The starting design is a nanobody directed at an alpha/beta fold hydrolase from Pseudomonadota.

Target sequence: MSTFLYGAHVHANDIRQHYLRYGGHGPALILVPGITSPAITWGFVAERLGEKYDVYVLDVRGRGLSSSGPELAYDAETCAQDVNAFAAALNLGSYALLGHSMGARFALSAAALRP

Starting nanobody, numbered sequentially rather than by an antibody scheme: EVQLQASGGGLVQPGGSLRLSCAASGITVSDYEISWYRQAPGKQREVVATIFTGGGTFYQDSVEGRFTISRDMAKNTVYLQMNSLKPEDTAVYFCNARLREDREADYWGQGTQVTVSS

Here is the predicted structure of the unmutated complex.
């Protein structure tokens, strides 16, 4: 059985952020893909994690179905702020971050910037 | 035992309004993540709006600003106020109650039909 629940957009950190949700039960987990990988390409990993976790896979700004364009900032701090704003907009409270490649840098920066 | 009863659907003109109700028994609505989903013929079910246990809300981009999810603790009921309805909002609407900490807590109500047509 697939653990995929839905895909949706949320406005956070002044952009439209797209994500895919899997599982819906267990600890909340935000996956932050690398800059070249849209959220949809994480399906196999997210499906498996969805068996135990409430999984949110982000499209980082400029990728997938999230906001993009030359007027946006793409520095690491801004991308890290996206992650924190995403979690706040969905009222997640407690959650873990997983990142890959450049997404790992954004996830670590987001954790460091949390108040 | 756990029952979610969705009601309030109907036929309405474009630009009109409807309020859907999800009356719960067997659970307390404030303890659960309550979502409205919709499914149009030939399409996959999609989330419309969610109210979290802490009272925070989430809306699908296509309905934000037009739909409002709320709850009435005294009546143990969650509402979806739908304003400025469009033909593309035509679907069967379902309510769902989910508790993150309990894998067995994933309850669905029967659907209520919303039809937006001139």
């Amino acid at each position: 059985m697939s653990t995929f629940l839905y895909g949706a957009h949320v406005h956070a950190n002044d952009i439209r952020q797209h994500y895919l949700r899997y599982g819906g039960h267990g600890p909340a987990l935000i996956l932050v893909p690398g800059i070249t990988s849209p959220a949809i390409t994480w399906g196999f990993v997210a499906e498996r994690l969805g068996e135990k976790y409430d999984v949110y896979v982000l499209d980082v700004r400029g990728r997938g179905l999230s906001s993009s364009g030359p007027e946006l900032a793409y520095d690491a701090e801004t991308c890290a702020q996206d992650v924190n704003a995403f979690a706040a907009a969905l009222n997640l409270g407690s959650y873990a971050l997983l990142g890959h490649s450049m997404g790992a840098r954004f996830a670590l920066s987001a954790a460091a910037l949390r108040p | 035992e756990v029952q979610l009863q969705a009601s309030g659907g109907g036929l309405v003109q474009p630009g009109g309004s409807l309020r859907l109700s999800c009356a719960a028994s067997g659970i307390t609505v404030s303890d659960y993540e309550i979502s409205w989903y919709r499914q149009a013929p030939g399409k996959q079910r999609e989330v419309v709006a969610t109210i979290f246990t802490g009272g925070g809300t989430f809306y699908q981009d296509s309905v934000e600003g037009r739909f409002t999810i709320s709850r009435d603790m005294a009546k143990n009921t969650v509402y979806l106020q739908m304003n400025s309805l469009k033909p593309e909002d035509t679907a069967v609407y379902f309510c769902n109650a989910r508790l993150r900490e309990d894998r067995e807590a994933d309850y669905w109500g029967q659907g209520t039909q919303v039809t937006v047509s001139s």

The nanobody's CDR3 lies along the target loop from Gly24 to Gly26, with Arg100 also forming a salt bridge to target Asp54. In CDR2, Phe52 and Phe58 meet target Leu90, Asn91 and Val10. Framework residues Tyr37 and Val47 rest against target Tyr6, while binder Glu33 and Asp61 pair with target Arg21 and Arg16, respectively.

Structures and outcomes alike are computed, not measured, with each change judged from the predicted interface. Every step modifies the reference, the best design so far, and is compared with it.

## Step 1: Positions 54 and 98

Together, G54S and R98I are expected to reduce affinity. Binder Gly54 has no steady contact, whereas Arg98 lies against target Gly24 and His25, close to the like-charged Arg21. Isoleucine removes that charge but also shortens the side chain's reach. The variant cannot be placed reliably, so the cause is uncertain.

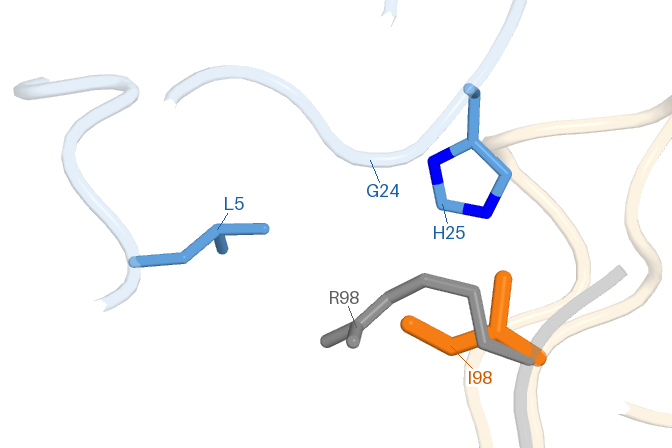
R98I laid onto the reference pose near target Leu5, Gly24 and His25, with the old side chain gray, the new one orange and target residues blue. Here and below, any dashes link polar atoms that lie close in one sampled model; the text follows the consensus of the predictions, so the two can differ.

## Step 2: Positions 52 and 56

Affinity is expected to fall with F52V and G56L. Binder Phe52 covers target Leu90 and Asn91, and Gly56 grazes Asn91. Valine offers less surface than the ring, and leucine may crowd the CDR2 turn, but no dependable pose emerges to test either idea.

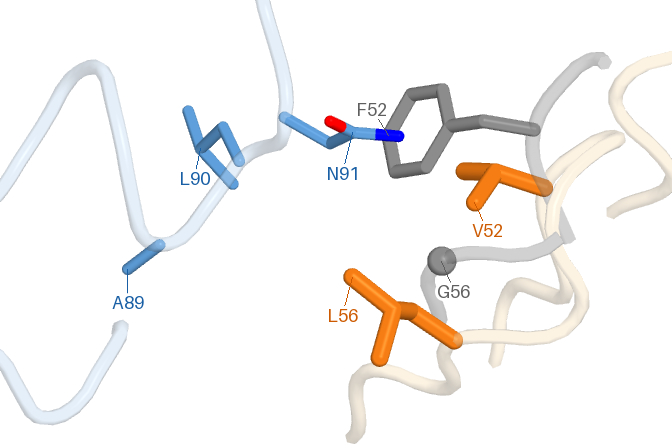
F52V and G56L beside target Ala89, Leu90 and Asn91.

## Step 3: Positions 54 and 59

G54T with Y59D is expected to enhance affinity. Where glycine made no steady contact, Thr54 hydrogen-bonds to target Asn91, a natural partner for a hydroxyl. Asp59 gives up tyrosine's faint contact with target His9, while neighboring Gln60 gains contact with target Ala8 and a hydrogen bond to the His9 backbone. Either replacement may contribute, and both enter the reference.

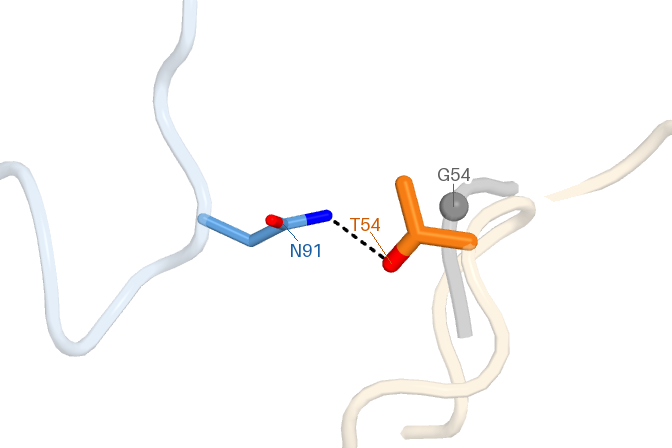
G54T beside target Asn91.

## Step 4: Positions 100 and 102

The replacements R100S and D102N are expected to reduce affinity sharply. Binder Arg100 lies against target His25 and Gly26, bonds backbone to backbone with Gly26 and forms the salt bridge to Asp54. Binder Asp102 hydrogen-bonds to His25 through its backbone. The variant's position is unresolved, but serine's lack of length and charge is a plausible cause.

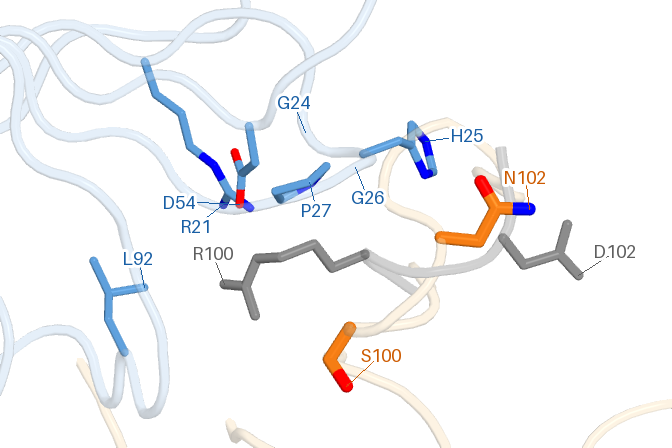
R100S and D102N laid onto the reference pose, with target Arg21, Gly24 to Pro27, Asp54 and Leu92.

## Step 5: Positions 52 and 100

Combining F52L with R100S is expected to reduce affinity greatly. Leucine keeps a hydrophobic side chain for target Leu90, though without the flat ring, and serine again cannot pair with target Asp54. No reliable complex results. Suspicion of R100S grows, although it has not been tested alone.

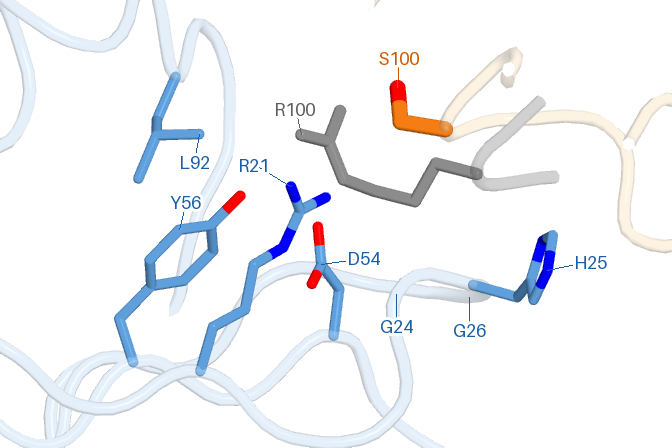
R100S with target Arg21, Gly24 to Gly26, Asp54, Tyr56 and Leu92.

## Step 6: Positions 98 and 99

A large reduction in affinity is expected from R98D and L99Y. Aspartate might seem a better neighbor for target Arg21, but it is much shorter than the arginine lying along Gly24 and His25. Tyrosine adds bulk where the Leu99 backbone bonds to target His25. With no trustworthy pose, the two effects cannot be separated.

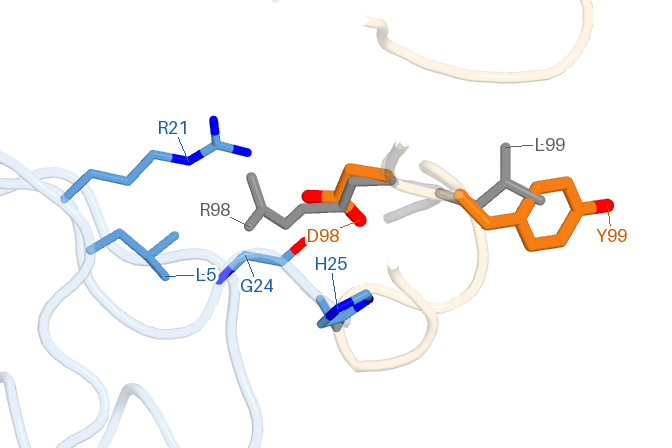
R98D and L99Y laid onto the reference pose, with target Leu5, Arg21, Gly24 and His25.

## Step 7: Positions 98 and 106

R98N and D106N are expected to reduce affinity. Both original residues touch target His25, and Asp106 also hydrogen-bonds to it. The variant has no well-defined placement. Hydrophobic, acidic and neutral polar replacements of Arg98 have all appeared in losing pairs, suggesting that its fit outweighs any repulsion from target Arg21.

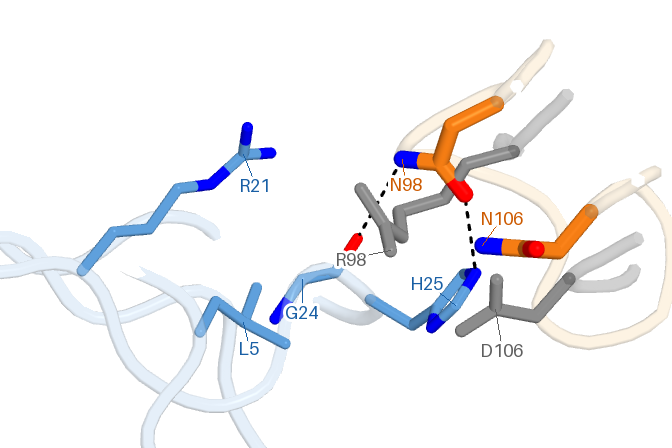
R98N and D106N near target Leu5, Arg21, Gly24 and His25.

## Step 8: Positions 52 and 103

With F52H and R103T, affinity is expected to drop steeply. Histidine puts a more polar ring where Phe52 meets target Leu90. Threonine probably cannot match Arg103, which touches target His25 and reaches the Glu51 backbone with a hydrogen bond. Both explanations are tentative because the binding geometry is uncertain.

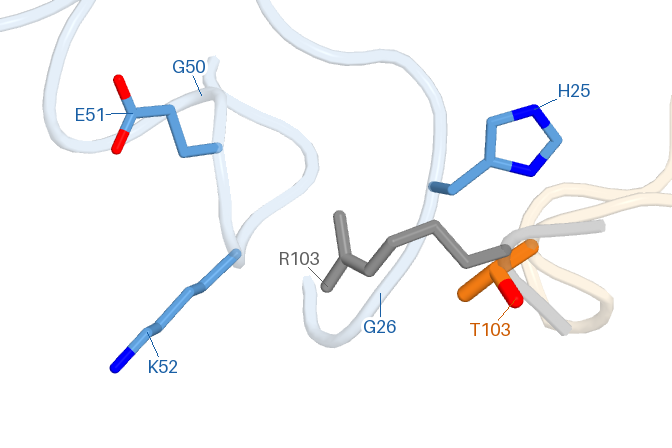
R103T with target His25, Gly26, Gly50, Glu51 and Lys52.

## Step 9: Positions 58 and 100

The pair F58I and R100I is expected to reduce affinity markedly. Binder Phe58 rests on target Val10, and Arg100 holds the salt bridge to target Asp54. The variant finds no convincing pose. Isoleucine supplies more bulk at position 100 than serine did but still no charge, consistent with a need for that bridge.

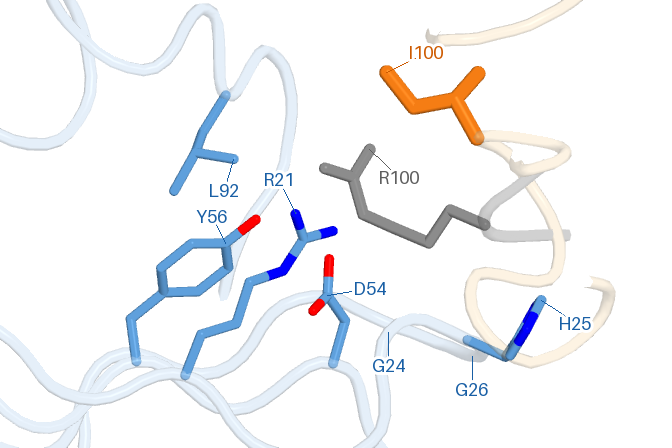
R100I laid onto the reference pose, with target Arg21, Gly24 to Gly26, Asp54, Tyr56 and Leu92.

## Step 10: Positions 58 and 102

The pair F58A and D102N is expected to enhance affinity markedly. The ring against target Val10 becomes a methyl group that skims Ala8, His9, Val10 and Tyr19. Asn102 only brushes target His25, without the earlier backbone hydrogen bond.

The pose also shifts. Binder Thr53 takes over the hydrogen bond to target Asn91, while Thr54 leans on Asn91 and bonds to the Ala89 backbone. Binder Tyr37 leaves target Tyr6, and Phe52 leaves Asn91. Removing the ring may let CDR2 settle closer to the target strand, although neither replacement is isolated. Both join the reference, and the presence of D102N here points further to R100S as the problem in step 4.

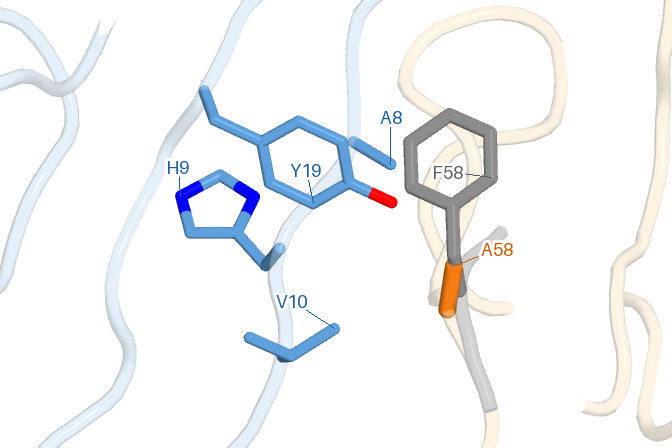
F58A with target Ala8, His9, Val10 and Tyr19, the old binder laid onto the new pose.

## Step 11: Positions 50 and 101

Introducing T50S and E101Q is expected to reduce affinity. Serine keeps threonine's slight contact with target Tyr6, and Gln101 loses a marginal one with target Gly26. These small differences explain little. Elsewhere, Ala58 and Asp61 gain contacts, but Gln60 leaves target Tyr6 and Asp61 loses its backbone hydrogen bond with target Gly7, which may matter more.

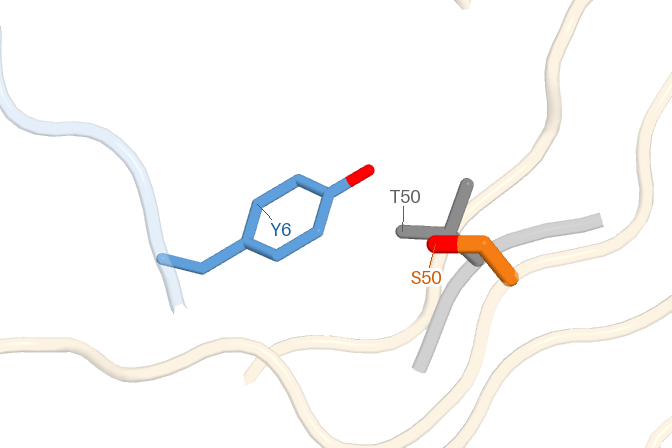
T50S beside target Tyr6.

## Step 12: Positions 58 and 59

Restoring the starting residues through A58F and D59Y is expected to cause a large loss of affinity. In the reference, Asp59 now bonds backbone to backbone with target His9 and forms a salt bridge with Arg16. Tyrosine cannot supply that charge, and phenylalanine may not fit the shifted arrangement. The variant cannot be positioned with confidence.

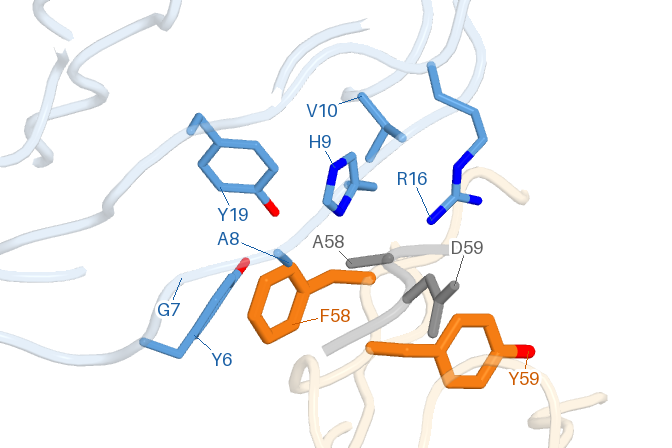
A58F and D59Y laid onto the reference pose, with target Tyr6 to Val10, Arg16 and Tyr19.

## Step 13: Positions 29 and 99

Affinity is expected to rise with V29I and L99N. Position 29, in CDR1, has no steady target contact before or after, and Asn99 retains only a light touch on target His25 in place of a backbone hydrogen bond. Binder Val47 gains target Leu5 and Gln60 gains Ala8, while Arg98 comes near Arg21 and Arg100 loses contacts with His25 and Leu92. The replaced residues' own contacts do not explain the gain, which may be indirect. Both are carried into the reference.

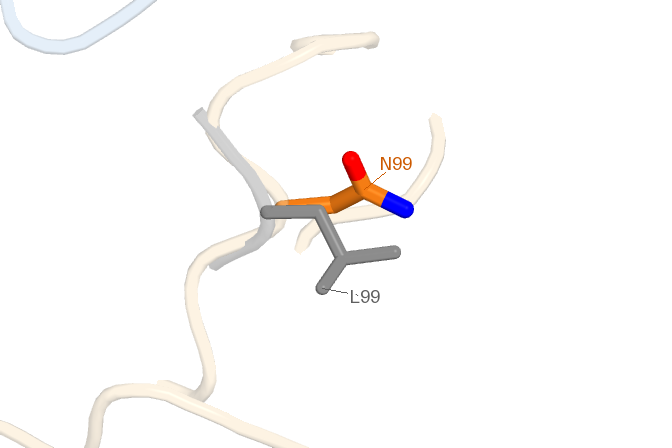
L99N, with no target residue close enough to be drawn.

## Step 14: Positions 57 and 101

T57L and E101Y are expected to reduce affinity substantially. Leu57, like threonine, only skirts target His9 and Val10, now also His11. Tyr101 adds glancing contacts with target Gly26, Leu92 and Ser94 where glutamate had no steady ones. Ala58 and Arg100 gain contacts, but Val47 leaves target Leu5 and Gln60 leaves Tyr6 and Ala8. The added bulk may tip the framework away from that strand.

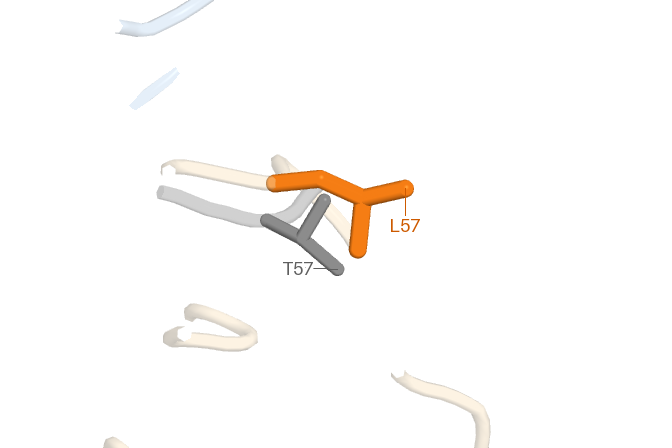
T57L, with no target residue near enough to be drawn.

## Step 15: Positions 54 and 59

Reversing step 3 with T54G and D59Y is expected to reduce affinity considerably. Gly54 loses the hydrogen bond to target Ala89 and scarcely reaches Asn91. Tyr59 keeps the backbone bond with target His9 but not the salt bridge to Arg16, which binder Asp61 takes up. That exchange apparently does not compensate, and Val47 and Gln60 lose the same strand contacts as in step 14.

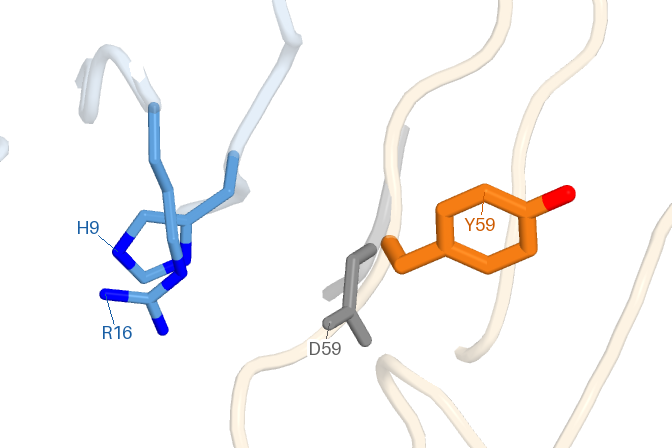
D59Y with target His9 and Arg16.

## Step 16: Positions 33 and 54

A steep fall in affinity is expected from E33D and T54D. The shorter Asp33 may struggle to reach target Arg21. At binder position 54, a carboxylate cannot donate a hydrogen bond to the carbonyl of target Ala89 as a hydroxyl can. No secure pose is found, so either could be responsible.

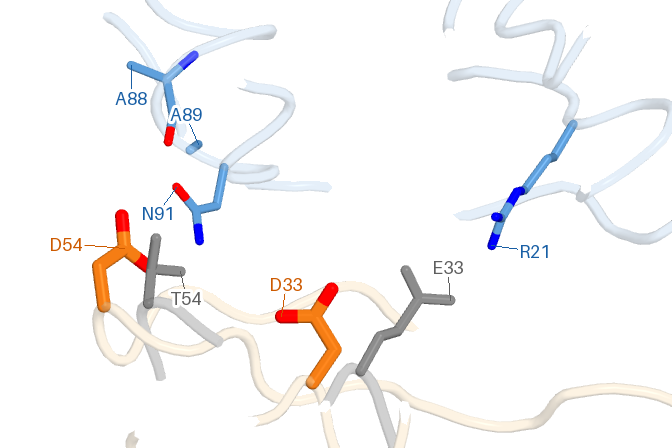
T54D and E33D with target Arg21, Ala88, Ala89 and Asn91.

## Step 17: Positions 54 and 103

T54G paired with R103P is expected to reduce affinity strongly. Proline preserves arginine's contact with target His25, whereas glycine again gives up the Ala89 hydrogen bond and most contact with Asn91. Binder Glu64 gains a salt bridge to target Arg16, but Val47 and Gln60 once more lose their strand contacts. The resemblance to step 15 implicates the loss of Thr54, though proline could also distort CDR3.

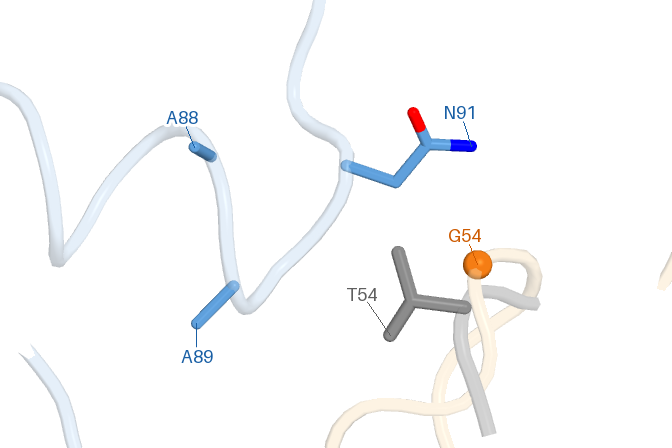
T54G with target Ala88, Ala89 and Asn91.

## The final design and what the target wants

The best design is the reference from step 13, carrying V29I, G54T, F58A, Y59D, L99N and D102N. Its interface is confidently predicted, and its expected affinity is far higher than that of the start.

Final sequence: EVQLQASGGGLVQPGGSLRLSCAASGITISDYEISWYRQAPGKQREVVATIFTTGGTADQDSVEGRFTISRDMAKNTVYLQMNSLKPEDTAVYFCNARNRENREADYWGQGTQVTVSS

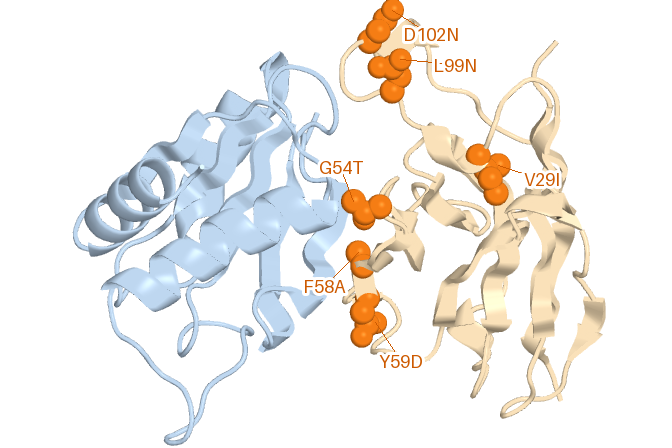
The final complex, with the target pale blue, the binder pale orange and side chains that differ from the start as orange spheres.

Along the target strand from Leu5 to Val10, the predictions favor a close fit. Binder Asp59 and Asp61 make backbone hydrogen bonds with His9 and Gly7, while Val47 and Gln60 cover Leu5, Tyr6 and Ala8. A small residue at position 58 and an acidic one at 59, facing target Arg16, suit this arrangement.

Around target Ala89 to Asn91, they favor Phe52 against Leu90 and small hydroxyl-bearing side chains at binder positions 53 and 54. Near the target's His25 loop, they favor keeping Arg98 and Asp106 against His25 and the long, positive Arg100 paired with target Asp54. Binder Glu33 supplies the opposite charge for target Arg21.

Because replacements came in pairs, these preferences are inferences. The predictions argue against removing Arg100, replacing Arg98 merely to relieve a like charge, putting glycine or aspartate at binder position 54, or adding peripheral bulk at the expense of the strand contacts.